Swapping interface residues in a nanobody against SsrA-binding protein

The target is a bacterial SsrA-binding protein: MAAPVILNRKALHDYAILERYVGGLVLTGPEVKSLRAGAAHLQEAFCTFKEGELYLVNLYIAPYERAGYVEQAARRPRKVLLTRAELERLRGRLTQKGLTLIPLKLFFSERGWAKVELGLAEGKRKYDKRQALREREERREMERLQKRYRA

The starting nanobody, numbered sequentially along its chain, is: EVQLLESGGGLVQPGGSLRLSCAASGRTDSIFLMGWFRQAPGKGREFVATIFVRVGTTYYGDSVKGRFTISRDNSKNTAYLQMNSLRAEDTAVYYCAAMAVVDSDLNHPEYYDYWGQGTQVTVSS

Structure prediction before any mutation:
Amino acid sequence: MAAPVILNRKALHDYAILERYVGGLVLTGPEVKSLRAGAAHLQEAFCTFKEGELYLVNLYIAPYERAGYVEQAARRPRKVLLTRAELERLRGRLTQKGLTLIPLKLFFSERGWAKVELGLAEGKRKYDKRQALREREERREMERLQKRYRA
Amino acid sequence: EVQLLESGGGLVQPGGSLRLSCAASGRTDSIFLMGWFRQAPGKGREFVATIFVRVGTTYYGDSVKGRFTISRDNSKNTAYLQMNSLRAEDTAVYYCAAMAVVDSDLNHPEYYDYWGQGTQVTVSS
Repeated sequence: MAAPVILNRKALHDYAILERYVGGLVLTGPEVKSLRAGAAHLQEAFCTFKEGELYLVNLYIAPYERAGYVEQAARRPRKVLLTRAELERLRGRLTQKGLTLIPLKLFFSERGWAKVELGLAEGKRKYDKRQALREREERREMERLQKRYRA
Repeated sequence: EVQLLESGGGLVQPGGSLRLSCAASGRTDSIFLMGWFRQAPGKGREFVATIFVRVGTTYYGDSVKGRFTISRDNSKNTAYLQMNSLRAEDTAVYYCAAMAVVDSDLNHPEYYDYWGQGTQVTVSS
């Protein structure tokens, strides 16, 4: 059974993505099981630094029913693993007004490790949101045509 | 491919109840979410509810929260929508939908990969 990819396509509508990073995501065993079941979402999640470490906050991972008595907050902060150089770069960049670091995608590596793709992002103005919405609608139409041809 | 087949629609009085079913067939092991949207005449598709089929976690649109309940029976690859305290504004064609490529925007119809043909629900005296 293939592991899911969990996307945050709304983020591409709401933000201009300046840079992308891929990091490891530190999860518990039950959280890994939920993620493999596709039961997570990235809405309103973002990264912040806490005591020199990078955390993905407000990430939702559904509690796993057969996890026993482990009481985990579905939105607990989760540590993100990047190289030291990447962390230093991001720490500097995130001091700039209007920049945020948001998750774009959750997935599993070939070796089975949970990974997150992060986007260094800048909020879009009202005009830009309208244009991005049109482009998103055009992309969906192309994807619909592709599905039709594959059938 | 995945096929979705809705059933259980019909005519019901205000305050009444109705249960919709959506049976999935084909490559159902590729589906992570099953949900319901509805479309009233002259309007776009409105999110109703969705369920992560493998874990059972549910999500509801604001207009139906507290009145509708989504559930699943994985042995039958079927999702159910129990609709209680029905109102005239619930009148619509109800569509079952499923996600194989998961997106965090659970209430956006464009991100659901498979769709049923719809079943009519009419709430009137």

All structures and effects on binding described here are computer predictions, not measurements.

The starting nanobody serves as the template, and the first design makes three swaps in it: F32K, T57L and S104I. Phe32, in CDR1, rests on target Pro4 and Ala37, and Thr57, in CDR2, on target Ala62. Ser104, in CDR3, hydrogen-bonds to the backbone of target Leu7 and Leu42 and lies against His41, Leu42 and Gln43. Predicted affinity decreases sharply, and no reliable pose emerges. Putting a charge on a nonpolar patch or removing the serine hydroxyl could each be costly, but the effects cannot be separated.

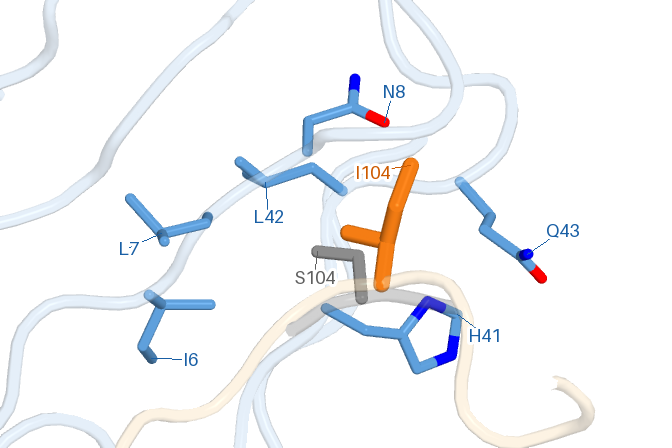
S104I, laid onto the template pose near target Leu7 and Leu42, with the old side chain gray, the new one orange and target residues blue. Each close-up shows one of several predicted models, with close polar atoms joined by dashes; the text goes by what most predictions agree on, which may be fewer bonds.

The next design carries V101D, at a CDR3 valine that packs against target Leu7. It scores far below the template and has no dependable pose. A carboxylate beside a leucine probably gives up water without gaining a polar partner.

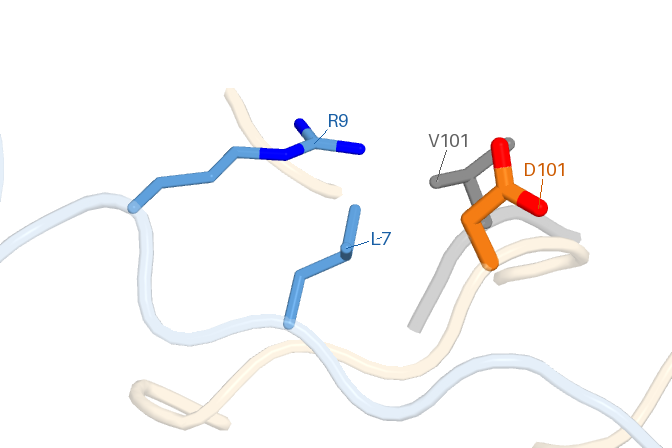
V101D with target Leu7 and Arg9.

D103Q changes a CDR3 aspartate that lies against target Leu7 and Arg9, forming both a salt bridge with Arg9 and a hydrogen bond to its backbone. By the score this design is greatly inferior, and its placement is uncertain. Glutamine can hydrogen-bond, but it is longer and neutral, so it likely cannot reproduce this double hold on the arginine.

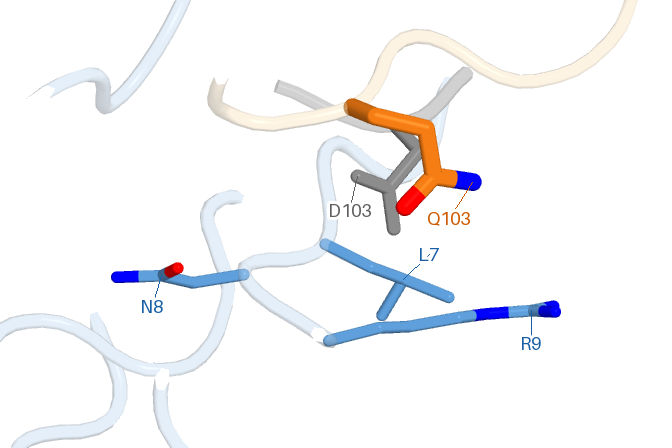
D103Q with target Leu7, Asn8 and Arg9.

F32L, V55S and D103L are then combined. Phe32 covers target Pro4 and Ala37, Val55 in CDR2 grazes target Ala37, Ala39 and Glu65, and Asp103 pairs with target Arg9. Predicted affinity falls steeply, leaving no trustworthy pose. Leucine at 103 can form neither of the aspartate's polar bonds, a plausible cause, though the other swaps may contribute.

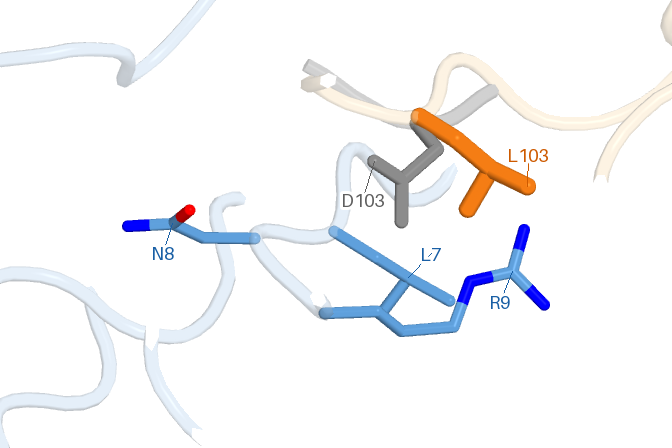
D103L laid onto the template pose, with target Leu7, Asn8 and Arg9.

D29R reverses the charge of a CDR1 residue that only brushes target Met1. The design scores above the template and takes its place. Arg29 also only brushes Met1, but the pose shifts and binder Ser104 gains a backbone hydrogen bond to target Gln43. The benefit may be indirect, since the arginine's own contacts do not explain it.

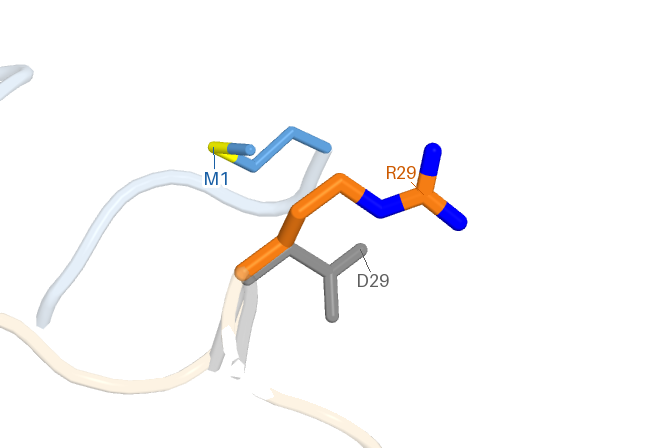
D29R with target Met1.

In this new template, Phe32 sits on target Pro4, Ala37 and Gly38, and F32Y adds a hydroxyl to its ring. Predicted affinity increases, so Tyr32 is carried forward along with Arg29. The tyrosine covers the same three residues. An aromatic face seems well suited to proline and small, shallow neighbors, but no new contact accounts for the advantage of the hydroxyl.

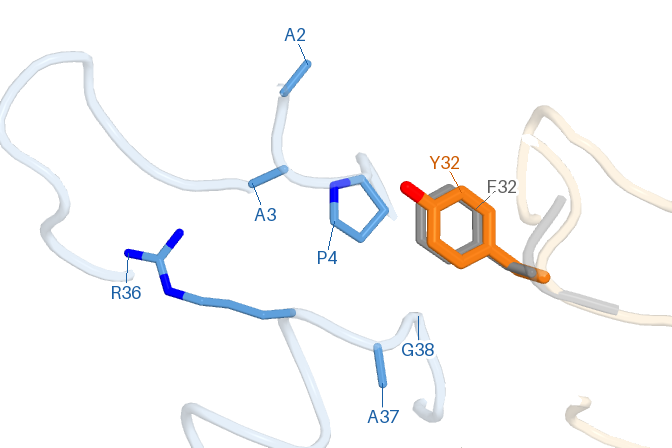
F32Y with target Pro4, Ala37 and Gly38.

L106Y replaces a CDR3 leucine in slight contact with target His41 and Gln43. The design scores about level with the template, which keeps Leu106. The tyrosine packs against both residues, while binder Thr57 settles on target Tyr60 and binder Tyr59 on target His41. Extra contact evidently need not raise predicted affinity.

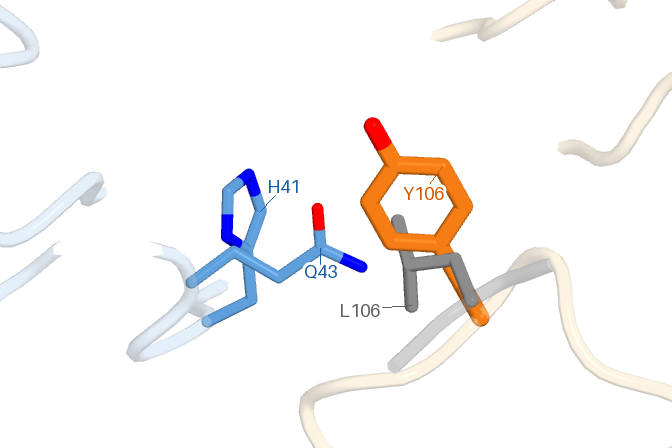
L106Y with target His41 and Gln43, the old binder laid onto the new pose.

Another design joins F52I, T57L and D103Y. Phe52, in CDR2, lies over target Gly38 and Ala39, Thr57 skims target Tyr60 and Ala62, and Asp103 holds target Arg9. The result is far inferior by the score, with no settled pose. Both a flat ring and a salt-bridging charge are removed, and either loss might be enough.

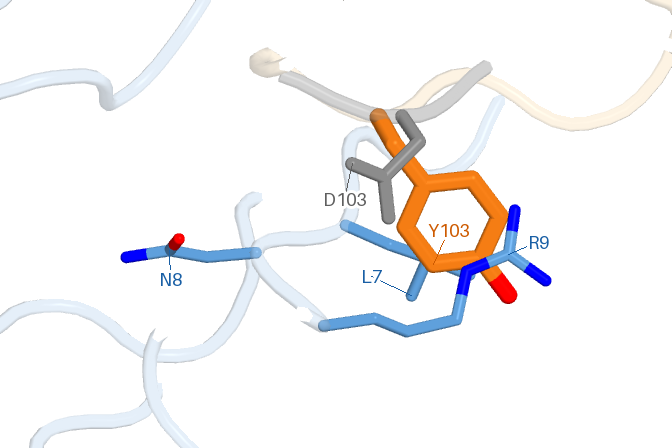
D103Y laid onto the template pose, with target Leu7, Asn8 and Arg9.

F52H alone alters the ring that covers target Gly38 and Ala39. Predicted affinity decreases greatly, and the nanobody cannot be placed with confidence. Glycine and alanine leave the target's backbone accessible to a broad nonpolar face, which the smaller, more polar histidine probably supplies less well.

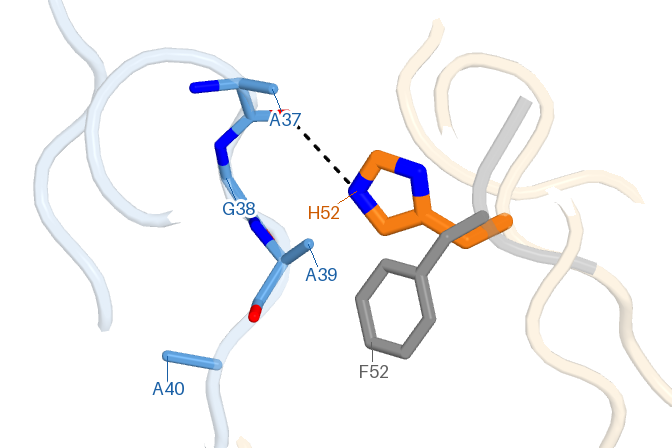
F52H with target Ala37, Gly38, Ala39 and Ala40.

D103S shortens the residue that bonds to both the side chain and the backbone of target Arg9. This design lands far below the template, again without a reliable pose. Serine is small and polar, yet it serves no better than glutamine, which suggests that polarity alone cannot stand in for the aspartate's charge and geometry.

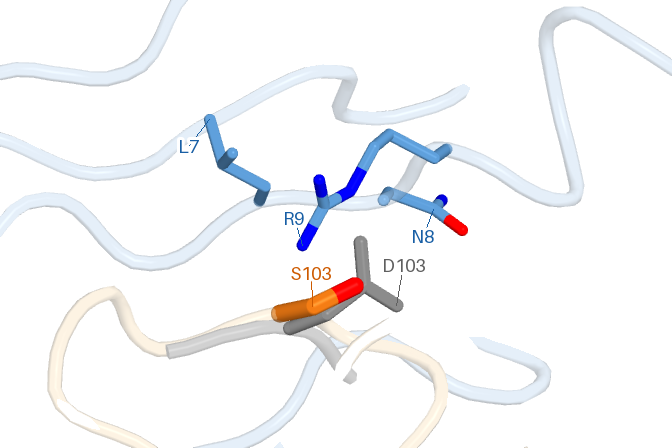
D103S with target Leu7, Asn8 and Arg9.

T57S, Y59F and H108S come next. Thr57 lightly touches target Tyr60 and Ala62, Tyr59 in CDR2 hydrogen-bonds to target His41, and His108 in CDR3 has no steady partner in the current template. The design is superior by the score, and all three swaps enter the template. Phe59 trades the hydrogen bond for packing against target His41 and Tyr60. Ser57 grazes target Tyr60, Ala62 and Pro63, and Ser108 has no lasting contact. Ring packing at 59 is an appealing explanation, but no swap is tested separately.

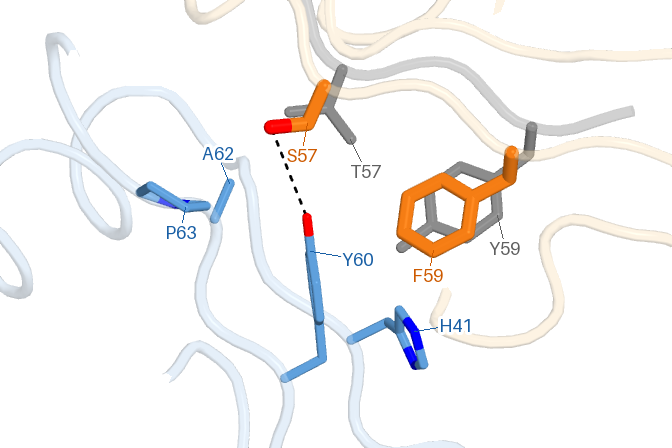
Y59F and T57S with target His41, Tyr60, Ala62 and Pro63.

S104L replaces the serine that hydrogen-bonds to the backbone of target Leu7 and Leu42 and packs against His41 and Leu42. Predicted affinity drops by a wide margin. Leu104 touches more of the target, namely Ile6, Leu7, Ala40, His41 and Leu42, and its main chain bonds to Leu7 and Leu42. Binder Tyr111 also gains a hydrogen bond to the backbone of target Lys10. The hydroxyl's bonds are gone, however, and the added packing apparently cannot replace a small side chain that satisfies the target's backbone groups.

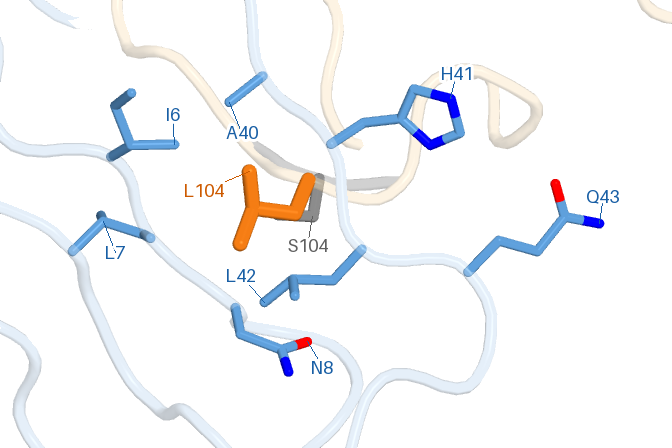
S104L with target Ile6, Leu7, Ala40, His41 and Leu42.

F52L puts an aliphatic side chain in place of the ring on target Gly38 and Ala39. The design scores well below the template and yields no convincing pose. Histidine keeps a ring and leucine keeps the nonpolar character, yet both lose heavily, so the site appears to need the two properties together.

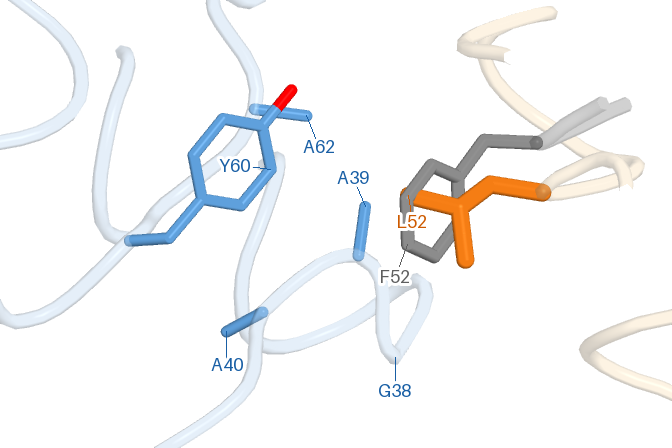
F52L with target Gly38, Ala39, Ala40, Tyr60 and Ala62.

R54Q, S104N and Y111L are made together. Arg54 in CDR2 leans on target Ala37, Ser104 links the backbone of target Leu7 and Leu42, and Tyr111 in CDR3 packs against target Arg9. By the score, the design is much inferior. Gln54 still meets Ala37, but Leu111 hardly reaches Arg9. Asn104 hydrogen-bonds to target Asn8 and makes main-chain bonds to Leu7 and Gln43, without the serine's side-chain bonds. Binder Phe52 and Val101 gain packing on target Ala40 and Leu7, respectively. The lost hydroxyl at 104 and the lost ring beside Arg9 are both possible causes.

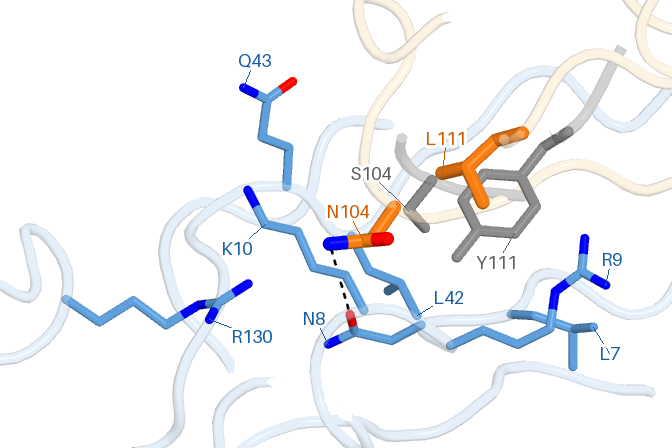
S104N and Y111L with target Leu7, Asn8, Arg9, Leu42 and Gln43.

The following design has S57T, D103E and D105S. Ser57 skims target Tyr60, Ala62 and Pro63, Asp103 grips target Arg9, and Asp105 in CDR3 lies loosely against target Lys10 and Gln43. Predicted affinity decreases markedly. Yet Glu103 keeps the salt bridge and the backbone hydrogen bond, Thr57 packs on Ala62, and Ser105 grazes the same neighbors as before. Binder Val101 and Val102 gain packing on target Leu7 and Gly38, and Ser104 exchanges target His41 for Gln43. These contacts do not clearly explain the loss. The longer glutamate may displace the loop, or the charge removed near Lys10 may matter.

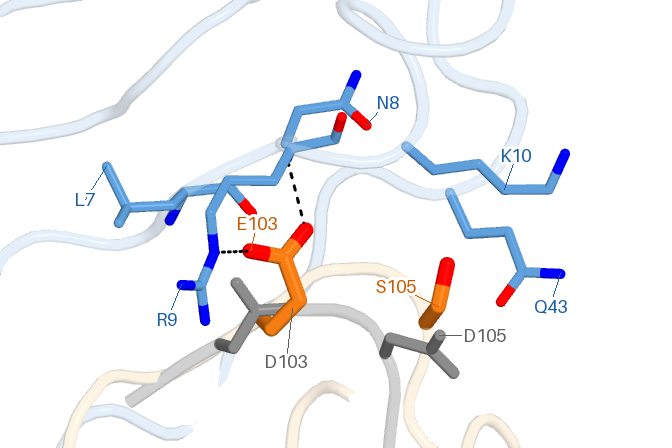
D103E and D105S with target Leu7, Arg9, Lys10 and Gln43.

D103E also appears with R29S and Y32L. In the template, Arg29 brushes target Met1, Tyr32 spans target Pro4, Ala37 and Gly38, and Asp103 bonds to target Arg9. This combination scores far below the template. Ser29 has no steady contact, and Leu32 reaches only Pro4. Glu103 retains the salt bridge but loses the bond to the Arg9 backbone and the packing on Leu7. Next to it, binder Ser104 loses its side-chain bonds to target Leu7 and Leu42 and its contact with His41. Keeping the charge pair does not guarantee the surrounding network, although the CDR1 swaps may share the blame.

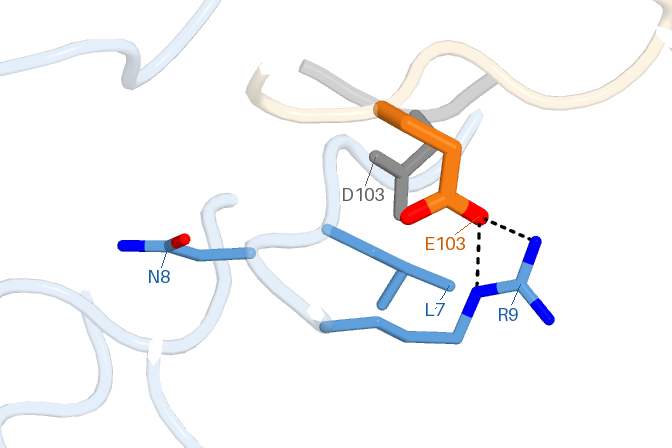
D103E with target Leu7, Asn8 and Arg9.

V55H, D103L and S104Q alter the valine now packed against target Ala39 and Tyr64, the aspartate paired with target Arg9, and the serine bonded to target Leu7 and Leu42. Predicted affinity is greatly reduced, and no dependable pose is found. Positions 103 and 104 have each proved sensitive alone, so the outcome says little about histidine at 55.

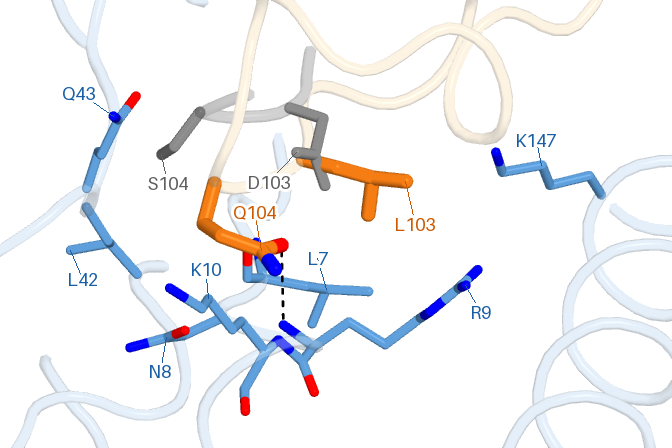
S104Q and D103L with target Leu7, Arg9, Leu42 and Gln43.

The best design overall carries D29R, F32Y, T57S, Y59F and H108S. It scores far above the starting nanobody, and its interface is predicted with confidence. Its sequence is: EVQLLESGGGLVQPGGSLRLSCAASGRTRSIYLMGWFRQAPGKGREFVATIFVRVGSTFYGDSVKGRFTISRDNSKNTAYLQMNSLRAEDTAVYYCAAMAVVDSDLNSPEYYDYWGQGTQVTVSS

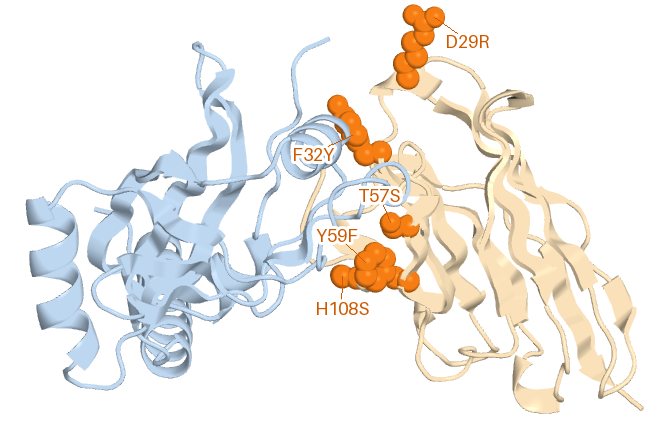
The final complex, with the target pale blue, the binder pale orange and side chains that differ from the start as orange spheres.

On this target, the predictions favor a CDR3 that makes precise polar bonds. Binder Val102 packs on target Ile6, and the main chains of Val102 and Ser104 pair with target Leu7. Position 103 is best as aspartate, holding target Arg9 by both side chain and backbone, with Tyr111 packed against the same arginine. Position 104 is best as serine, whose small hydroxyl group bonds to the backbone of target Leu7 and Leu42.

Around this core, the predictions favor aromatic rings: Tyr32 on target Pro4, Ala37 and Gly38, Phe52 on target Gly38 and Ala39 and, less certainly, Phe59 on target His41 and Tyr60. Binder Arg54 and Val55 add packing on target Ala37, Ala39 and Tyr64, and arginine is preferred to aspartate at 29. The changes to avoid are an acid at 101, a neutral residue at 103, a bulkier side chain at 104 and a smaller or more polar one at 52. Glutamate at 103, seen only alongside other swaps, is also doubtful. The predicted gains come from the edges of the interface, with Phe52, Asp103 and Ser104 left intact.